# Fitting a helical minibinder to a VOC family protein

The site on this VOC family protein posed a problem of mixed chemistry. Its strands and loops set aliphatic and aromatic side chains beside carboxylates and hydroxyls, so a binder had to cover greasy surface without stranding polar groups. The starting design, an 85-residue minibinder, met it mainly with its fourth helix.

Target sequence: MLRFTMTMLLCVLGGCAAMPATQSATTVEAPEDSMQLGNFSVSLAVKDLDASRAFYEALGFRVFGGDARTYLIMQNETSTIGLFQDMFDRNILTFNPGWDRAANPLPTFEDARDLQRTLKDRGLTFSTEADESTTGPTSFILVDPDGNPILIDQHVPRPSGTRN

Starting design: MDEEEVKKKYKEIFKKFKENFNEYYKNDKELKKEFDKFMNSKIGERMILRIIKNEDKDEDLERPVRIMTYMIISYAKMKIYKEKQ

A model of the two together, with the target as the first chain:
Amino acid sequence: MLRFTMTMLLCVLGGCAAMPATQSATTVEAPEDSMQLGNFSVSLAVKDLDASRAFYEALGFRVFGGDARTYLIMQNETSTIGLFQDMFDRNILTFNPGWDRAANPLPTFEDARDLQRTLKDRGLTFSTEADESTTGPTSFILVDPDGNPILIDQHVPRPSGTRN
Amino acid sequence: MDEEEVKKKYKEIFKKFKENFNEYYKNDKELKKEFDKFMNSKIGERMILRIIKNEDKDEDLERPVRIMTYMIISYAKMKIYKEKQ
């Protein structure tokens, strides 16, 4: 019980089990240098936590953790969602470089500071930036064209053997 | 578990969260303010009490508490971002 509850609590904003199925657009094969953003989850801003819980339970999600008065983390076989009442006013997309879907460290991954450099070269603007002089956990925030925040949130240090 | 043992364990777990925060973030005053606000909130209190209530005597809490610390940091980062918008 505690082991599963604590794992699910750990998936709030910062990481959750990701679907093994493709999350890519349905257009073309990914480029040779495809970007590894890490484990994905979504945090939904909800108005009525009990009503939202019942809705996602009808879709086959089950509560894995949280605080029943304020937020719940729900999972099905492939996906994780967070339901947050009165904590945020927008939905939030989160990717965790360096974590798998169970928040276990990956042996190799693209460090968030390297992702940031690549995305800047692609012409994206950042709402917040990772400090590229550091080697520990870090994060940055993008906003998509529709105003949805995307948190790139690395909870592990830079992988060994990658360049500064 | 009696009240005094709960209070002792609460302080120990609270200290672990603060130590994890300080490893990389001790000099970030804005983030520390939001992190401490969460840790002293009713949500933070219930989180720690749930850890105590559900503790498996043979389980090491170091990894789960560290990951929870980063989740709270992520929450704090989004709160700060929202307040600046």

All structures and effects on binding were computed, not measured, with each outcome reflecting how a prediction model scored the interface.

## Y to W at position 81

The binder's Y81, on helix 4, lay against target S127, I141 and P149. The tryptophan mutant scored above the starting design and became the running best. W81 kept those partners, reached target R90 and V143, and hydrogen-bonded to S127. The larger ring probably covered this mostly nonpolar patch more fully.

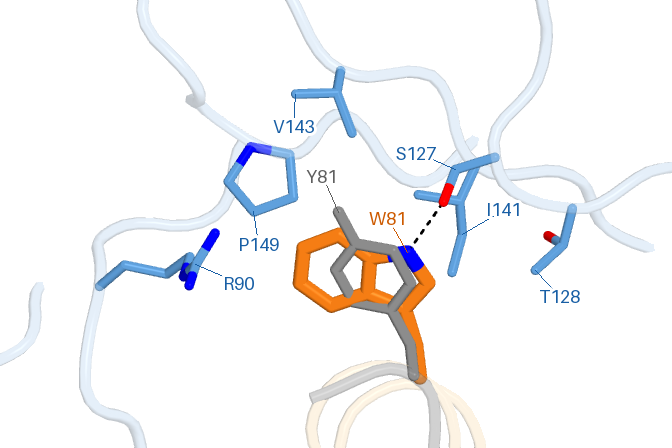
Y to W at position 81 near target S127, I141, V143 and P149, with the old side chain gray, the new orange and target residues blue. These views use one predicted model apiece and draw its polar contacts as dashes; a bond that most other predictions lack is treated as absent in the text.

## Y to M at position 25

On binder helix 1, Y25 only grazed target P137 and T138. Methionine here scored far below the running best. It still brushed P137, but the binder moved, and its R50 lost a hydrogen bond to the target's G66 backbone. Such light contacts hardly explained the drop; the tyrosine may have supported the binder's own fold.

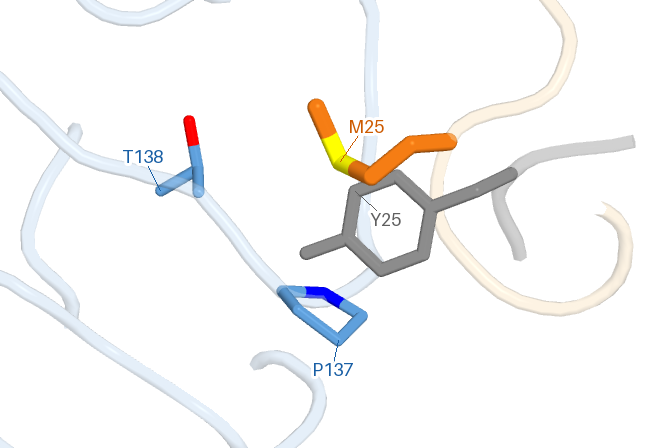
Y to M at position 25, with target P137 and T138.

## R to L at position 63

The binder's R63, on helix 4, hydrogen-bonded to target N104 and the backbone of A102 and A103. The mutant was inferior by the score. Leucine merely skimmed A102 and N104, suggesting that this loop favored a long hydrogen-bond donor.

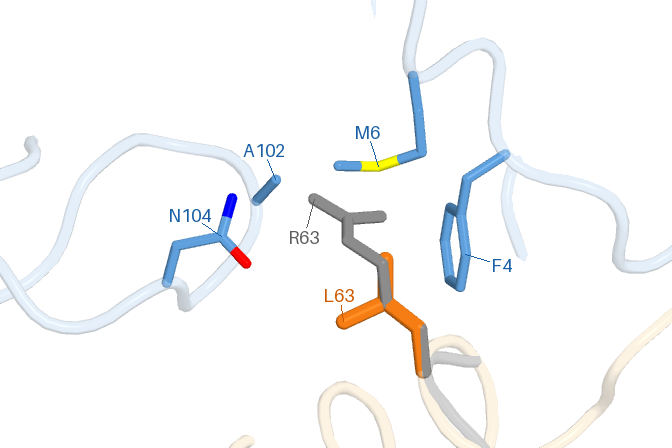
R to L at position 63 near target A102 and N104, with the old binder overlaid on the new pose.

## Y to F at position 75

Y75 of binder helix 4 rested on target M87 and F88. Removing its hydroxyl left the score essentially unchanged, and the running best stood. F75 kept both partners and added target L13, so the ring appeared sufficient.

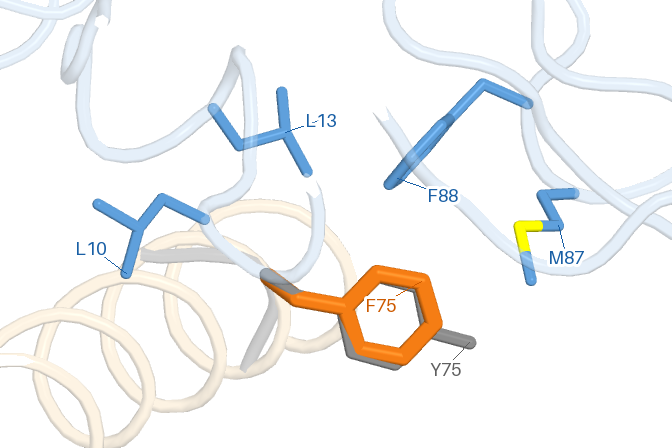
Y to F at position 75, with target L13, M87 and F88.

## S to R at position 74

The binder's small S74, also on helix 4, hydrogen-bonded to target D153 and H155. Arginine scored below the running best. It formed a salt bridge with D153 and reached target S43, F88 and L151, but the binder shifted, and its R46 and R50 lost bonds to the target's G66–D67 loop. The added bulk probably cost more than the new ion pair returned.

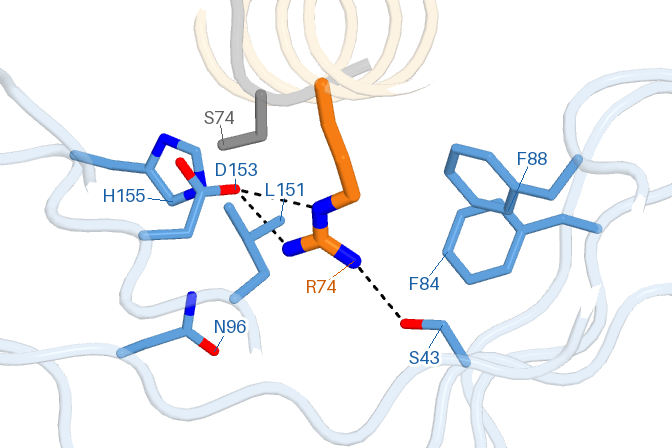
S to R at position 74, with target S43, F88, L151, D153 and H155.

## K to A at position 77

One turn along, binder K77 hydrogen-bonded to target S139 and formed a salt bridge with D153. The alanine mutant was far inferior by the score. It could not be placed reliably on the target, which suggested that the lysine's polar bonds helped anchor the helix.

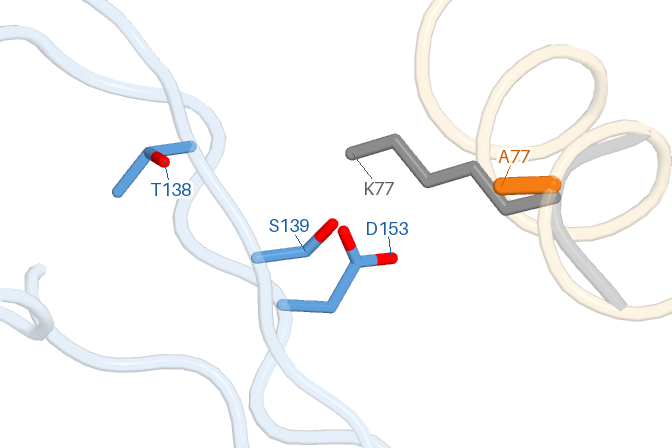
K to A at position 77 near target S139 and D153, with the mutant overlaid on the earlier pose.

## Y to P at position 25, N to L at 54, K to H at 82

In the binder, Y25 brushed target P137 and T138, N54 had no consistent partner, and K82 lay against target D89. Together the mutations scored far below the running best. P25 met target T134, L54 grazed T5 and L9, and H82 hydrogen-bonded to D89. Proline may have distorted helix 1, though its effect was not isolated.

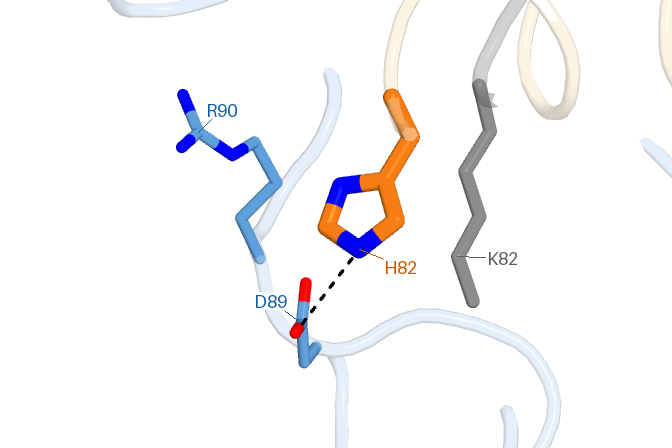
K to H at position 82, with target D89 and R90.

## I to F at position 67, Y to F at 75, K to L at 82

Along binder helix 4, I67 touched target A103, Y75 touched M87 and F88, and K82 touched D89. This mutant was superior by the score, and all three mutations joined W81 in the running best. As the binder resettled, F67 gained target W99, F75 added Y71 and F84, and L82 lay against F88 and R90. Broader hydrophobic burial was the likely reason. F75 alone had been neutral, so the gain presumably required at least one of its companions.

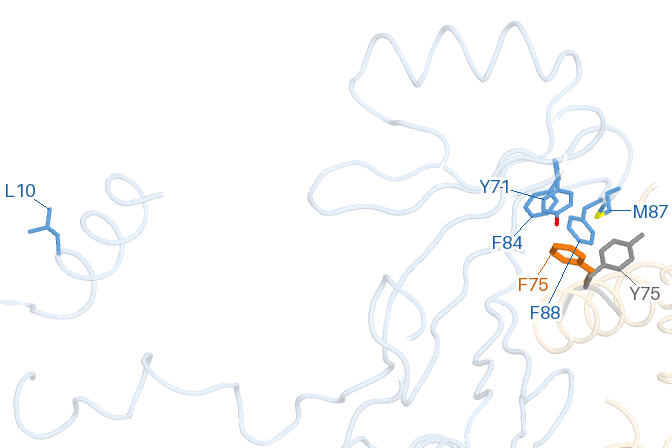
Y to F at position 75, with target Y71, F84, M87 and F88.

## R to Y at position 50, M to W at 68, K to N at 77

R50, on binder helix 3, now bonded to the target's G66 backbone and D67 carboxylate. Binder M68 grazed target Y71, while K77 held S139 and D153. The combination scored below the running best. W68 settled against Y71, but Y50 lost steady contact and N77 only brushed S139. Two forfeited salt bridges plausibly outweighed the aromatic gain.

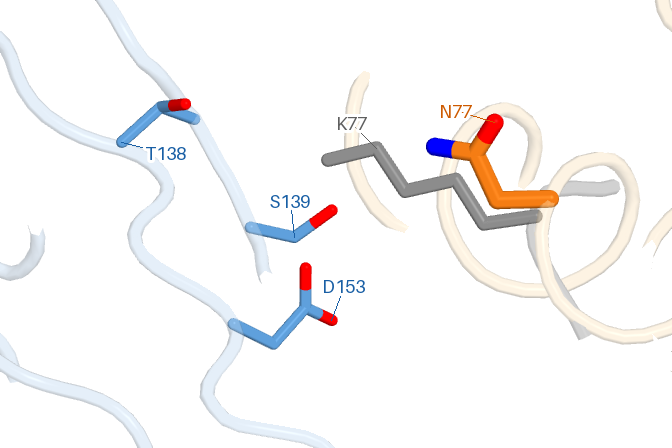
K to N at position 77, with target T138, S139 and D153.

## Y to H at position 25, R to K at 63, M to Q at 78

Binder Y25 skimmed target P137 and T138, R63 bonded to N104, and M78, on helix 4, nestled among F88, I92 and L151. By the score, the mutant was inferior. H25 and K63 made only glancing contacts, while Q78 kept methionine's neighbors and hydrogen-bonded to target S43. Losing the N104 bond or burying an amide could each have contributed.

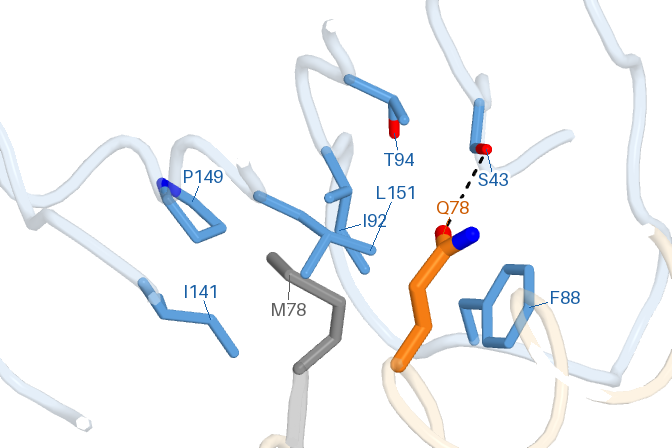
M to Q at position 78, with target S43, F88, I92 and L151.

## I to K at position 43, Y to M at 70, M to D at 78

The binder's I43 rested on target D67 and T70, its Y70 on P137 and H155, and its M78 on F88, I92 and L151. These mutations scored far below the running best. The binder moved, K43 only grazed target M87, and neither M70 nor D78 found a lasting partner. A carboxylate probably suited the greasy pocket poorly, but the other mutations may have shared responsibility.

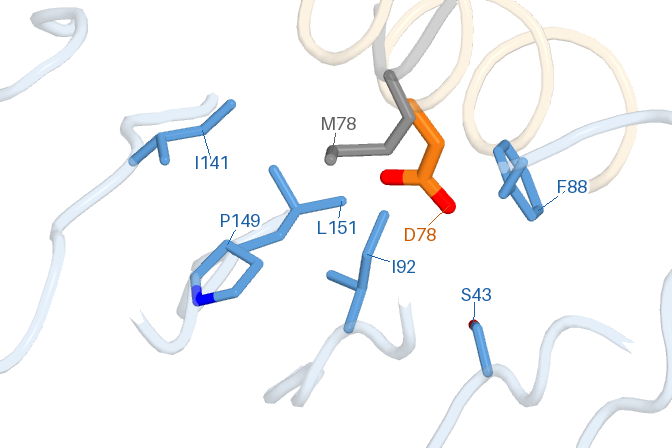
M to D at position 78, with target F88, I92 and L151.

## R to W at position 50

This mutation removed the binder guanidinium that engaged target G66 and D67. The result was far inferior by the score. W50 made no persistent contact, as with tyrosine earlier. The acidic loop seemed to need a positive hydrogen-bond donor.

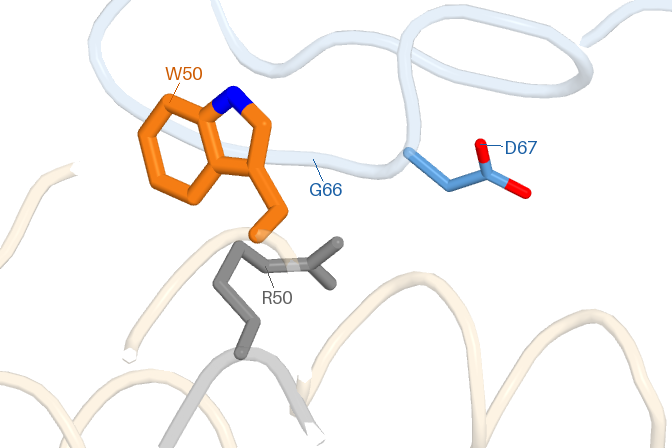
R to W at position 50, with target G66 and D67.

## R to L at position 50, Y to I at 70, M to R at 78

Binder R50 held target G66 and D67, Y70 covered P137 and H155, and M78 met F88, I92 and L151. The triple mutant scored far below the running best. L50 touched D67 without bonding, I70 met target W99 and H155, and R78 hydrogen-bonded to target S43 and T94. The lost salt bridge and a charge among nonpolar residues were both plausible costs.

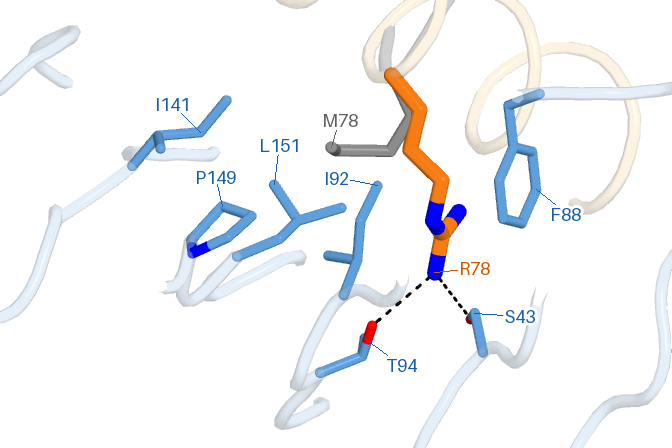
M to R at position 78, with target S43, F88, I92, T94 and L151.

## R to T at position 46, S to N at 74, W to Y at 81

Binder R46 paired with target D67, near the like-charged R69; S74 bonded to D153 and H155; and W81 spanned S127, I141, V143 and P149. The mutant proved far inferior by the score. In an altered pose, T46 lost the salt bridge, N74 hydrogen-bonded only to H155, and Y81 gave up V143 and P149. Undoing the beneficial tryptophan probably explained part of the loss.

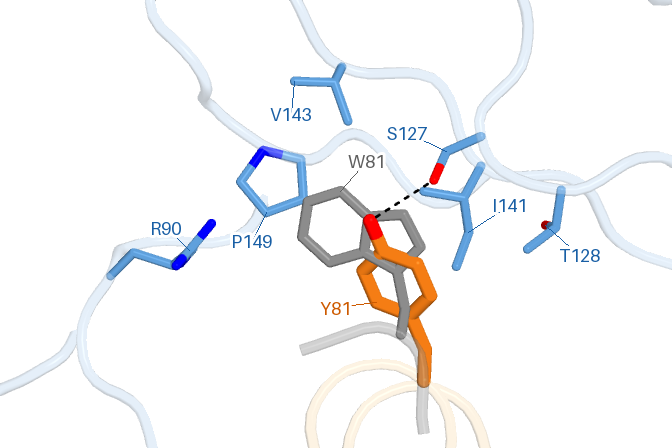
W to Y at position 81, with target S127, T128, I141, V143 and P149.

## Y to N at position 24

Y24, on binder helix 1, lay across target G136 and P137. Asparagine scored below the running best. It retained only P137, suggesting that a broad ring covered this glycine–proline loop better than a short amide.

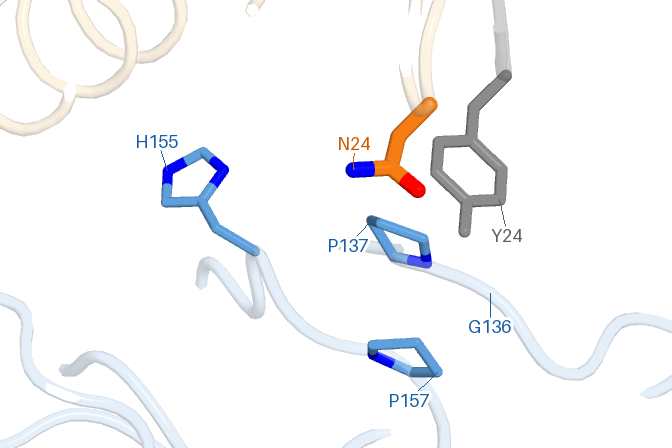
Y to N at position 24, with target G136 and P137.

## Y to F at position 70

The binder's Y70 leaned on target P137 and H155. Phenylalanine scored about level with the running best and was not adopted. Both contacts survived, so the hydroxyl appeared dispensable.

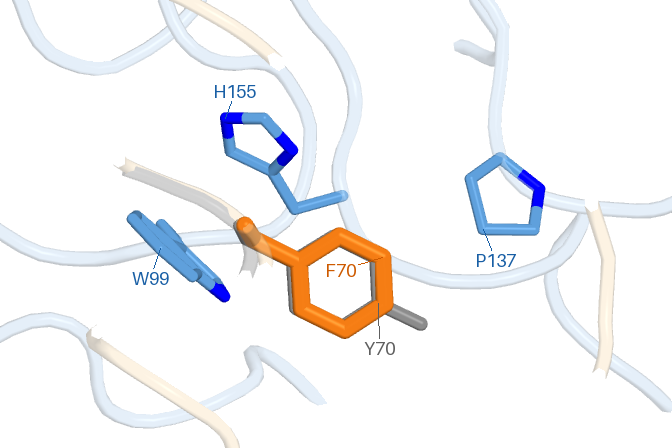
Y to F at position 70 near target P137 and H155, with the old binder overlaid on the new pose.

## M to A at position 47

M47, on binder helix 3, had no regular partner on the target. Shortening it made little difference to the score, and the running best stayed. A47 likewise remained clear of the target. Nearby contacts rearranged, and binder R50 lost its salt bridge to target D67, hinting that the arginine's value went beyond that ion pair.

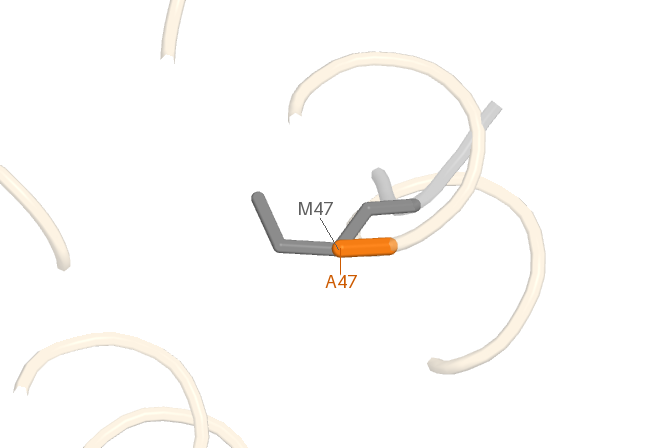
M to A at position 47, with no target residue near enough to draw.

## The final design and what the predictions favor

The overall best carried F67, F75, W81 and L82. It scored far above the starting design, with a confidently predicted interface.

Final design: MDEEEVKKKYKEIFKKFKENFNEYYKNDKELKKEFDKFMNSKIGERMILRIIKNEDKDEDLERPVRFMTYMIISFAKMKIWLEKQ

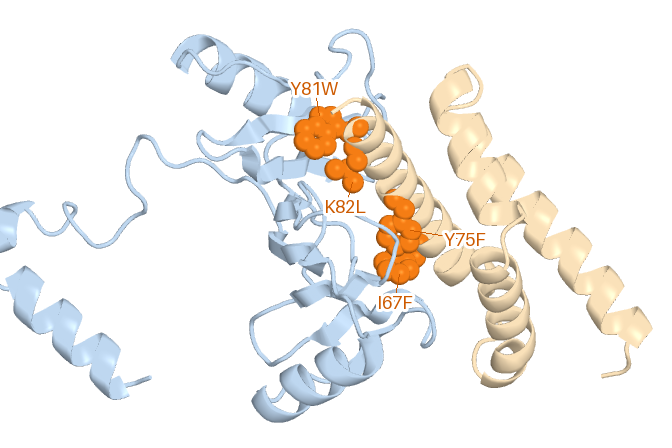
The final complex, with the target pale blue, the binder pale orange and mutated side chains as orange spheres.

The predictions favored a largely hydrophobic face on binder helix 4, with tryptophan at 81 over target I141, V143 and P149, and methionine at 78 among F88, I92 and L151. F67, F75 and L82 were favored as a set. Either tyrosine or phenylalanine served at binder positions 70 and 75, and tyrosine was preferred at 24 and, for less clear reasons, at 25.

Polar anchors complemented that face: the binder's small S74 and cationic K77 at target D153, R50 at the G66–D67 loop, and R63 at N104. Binder R46 also paired with D67, though it was never tested alone. For predicted binding, the mutations to avoid were those that stripped these anchors or enlarged position 74 and, on the weaker evidence of combined mutants, those that put a polar or charged side chain at 78.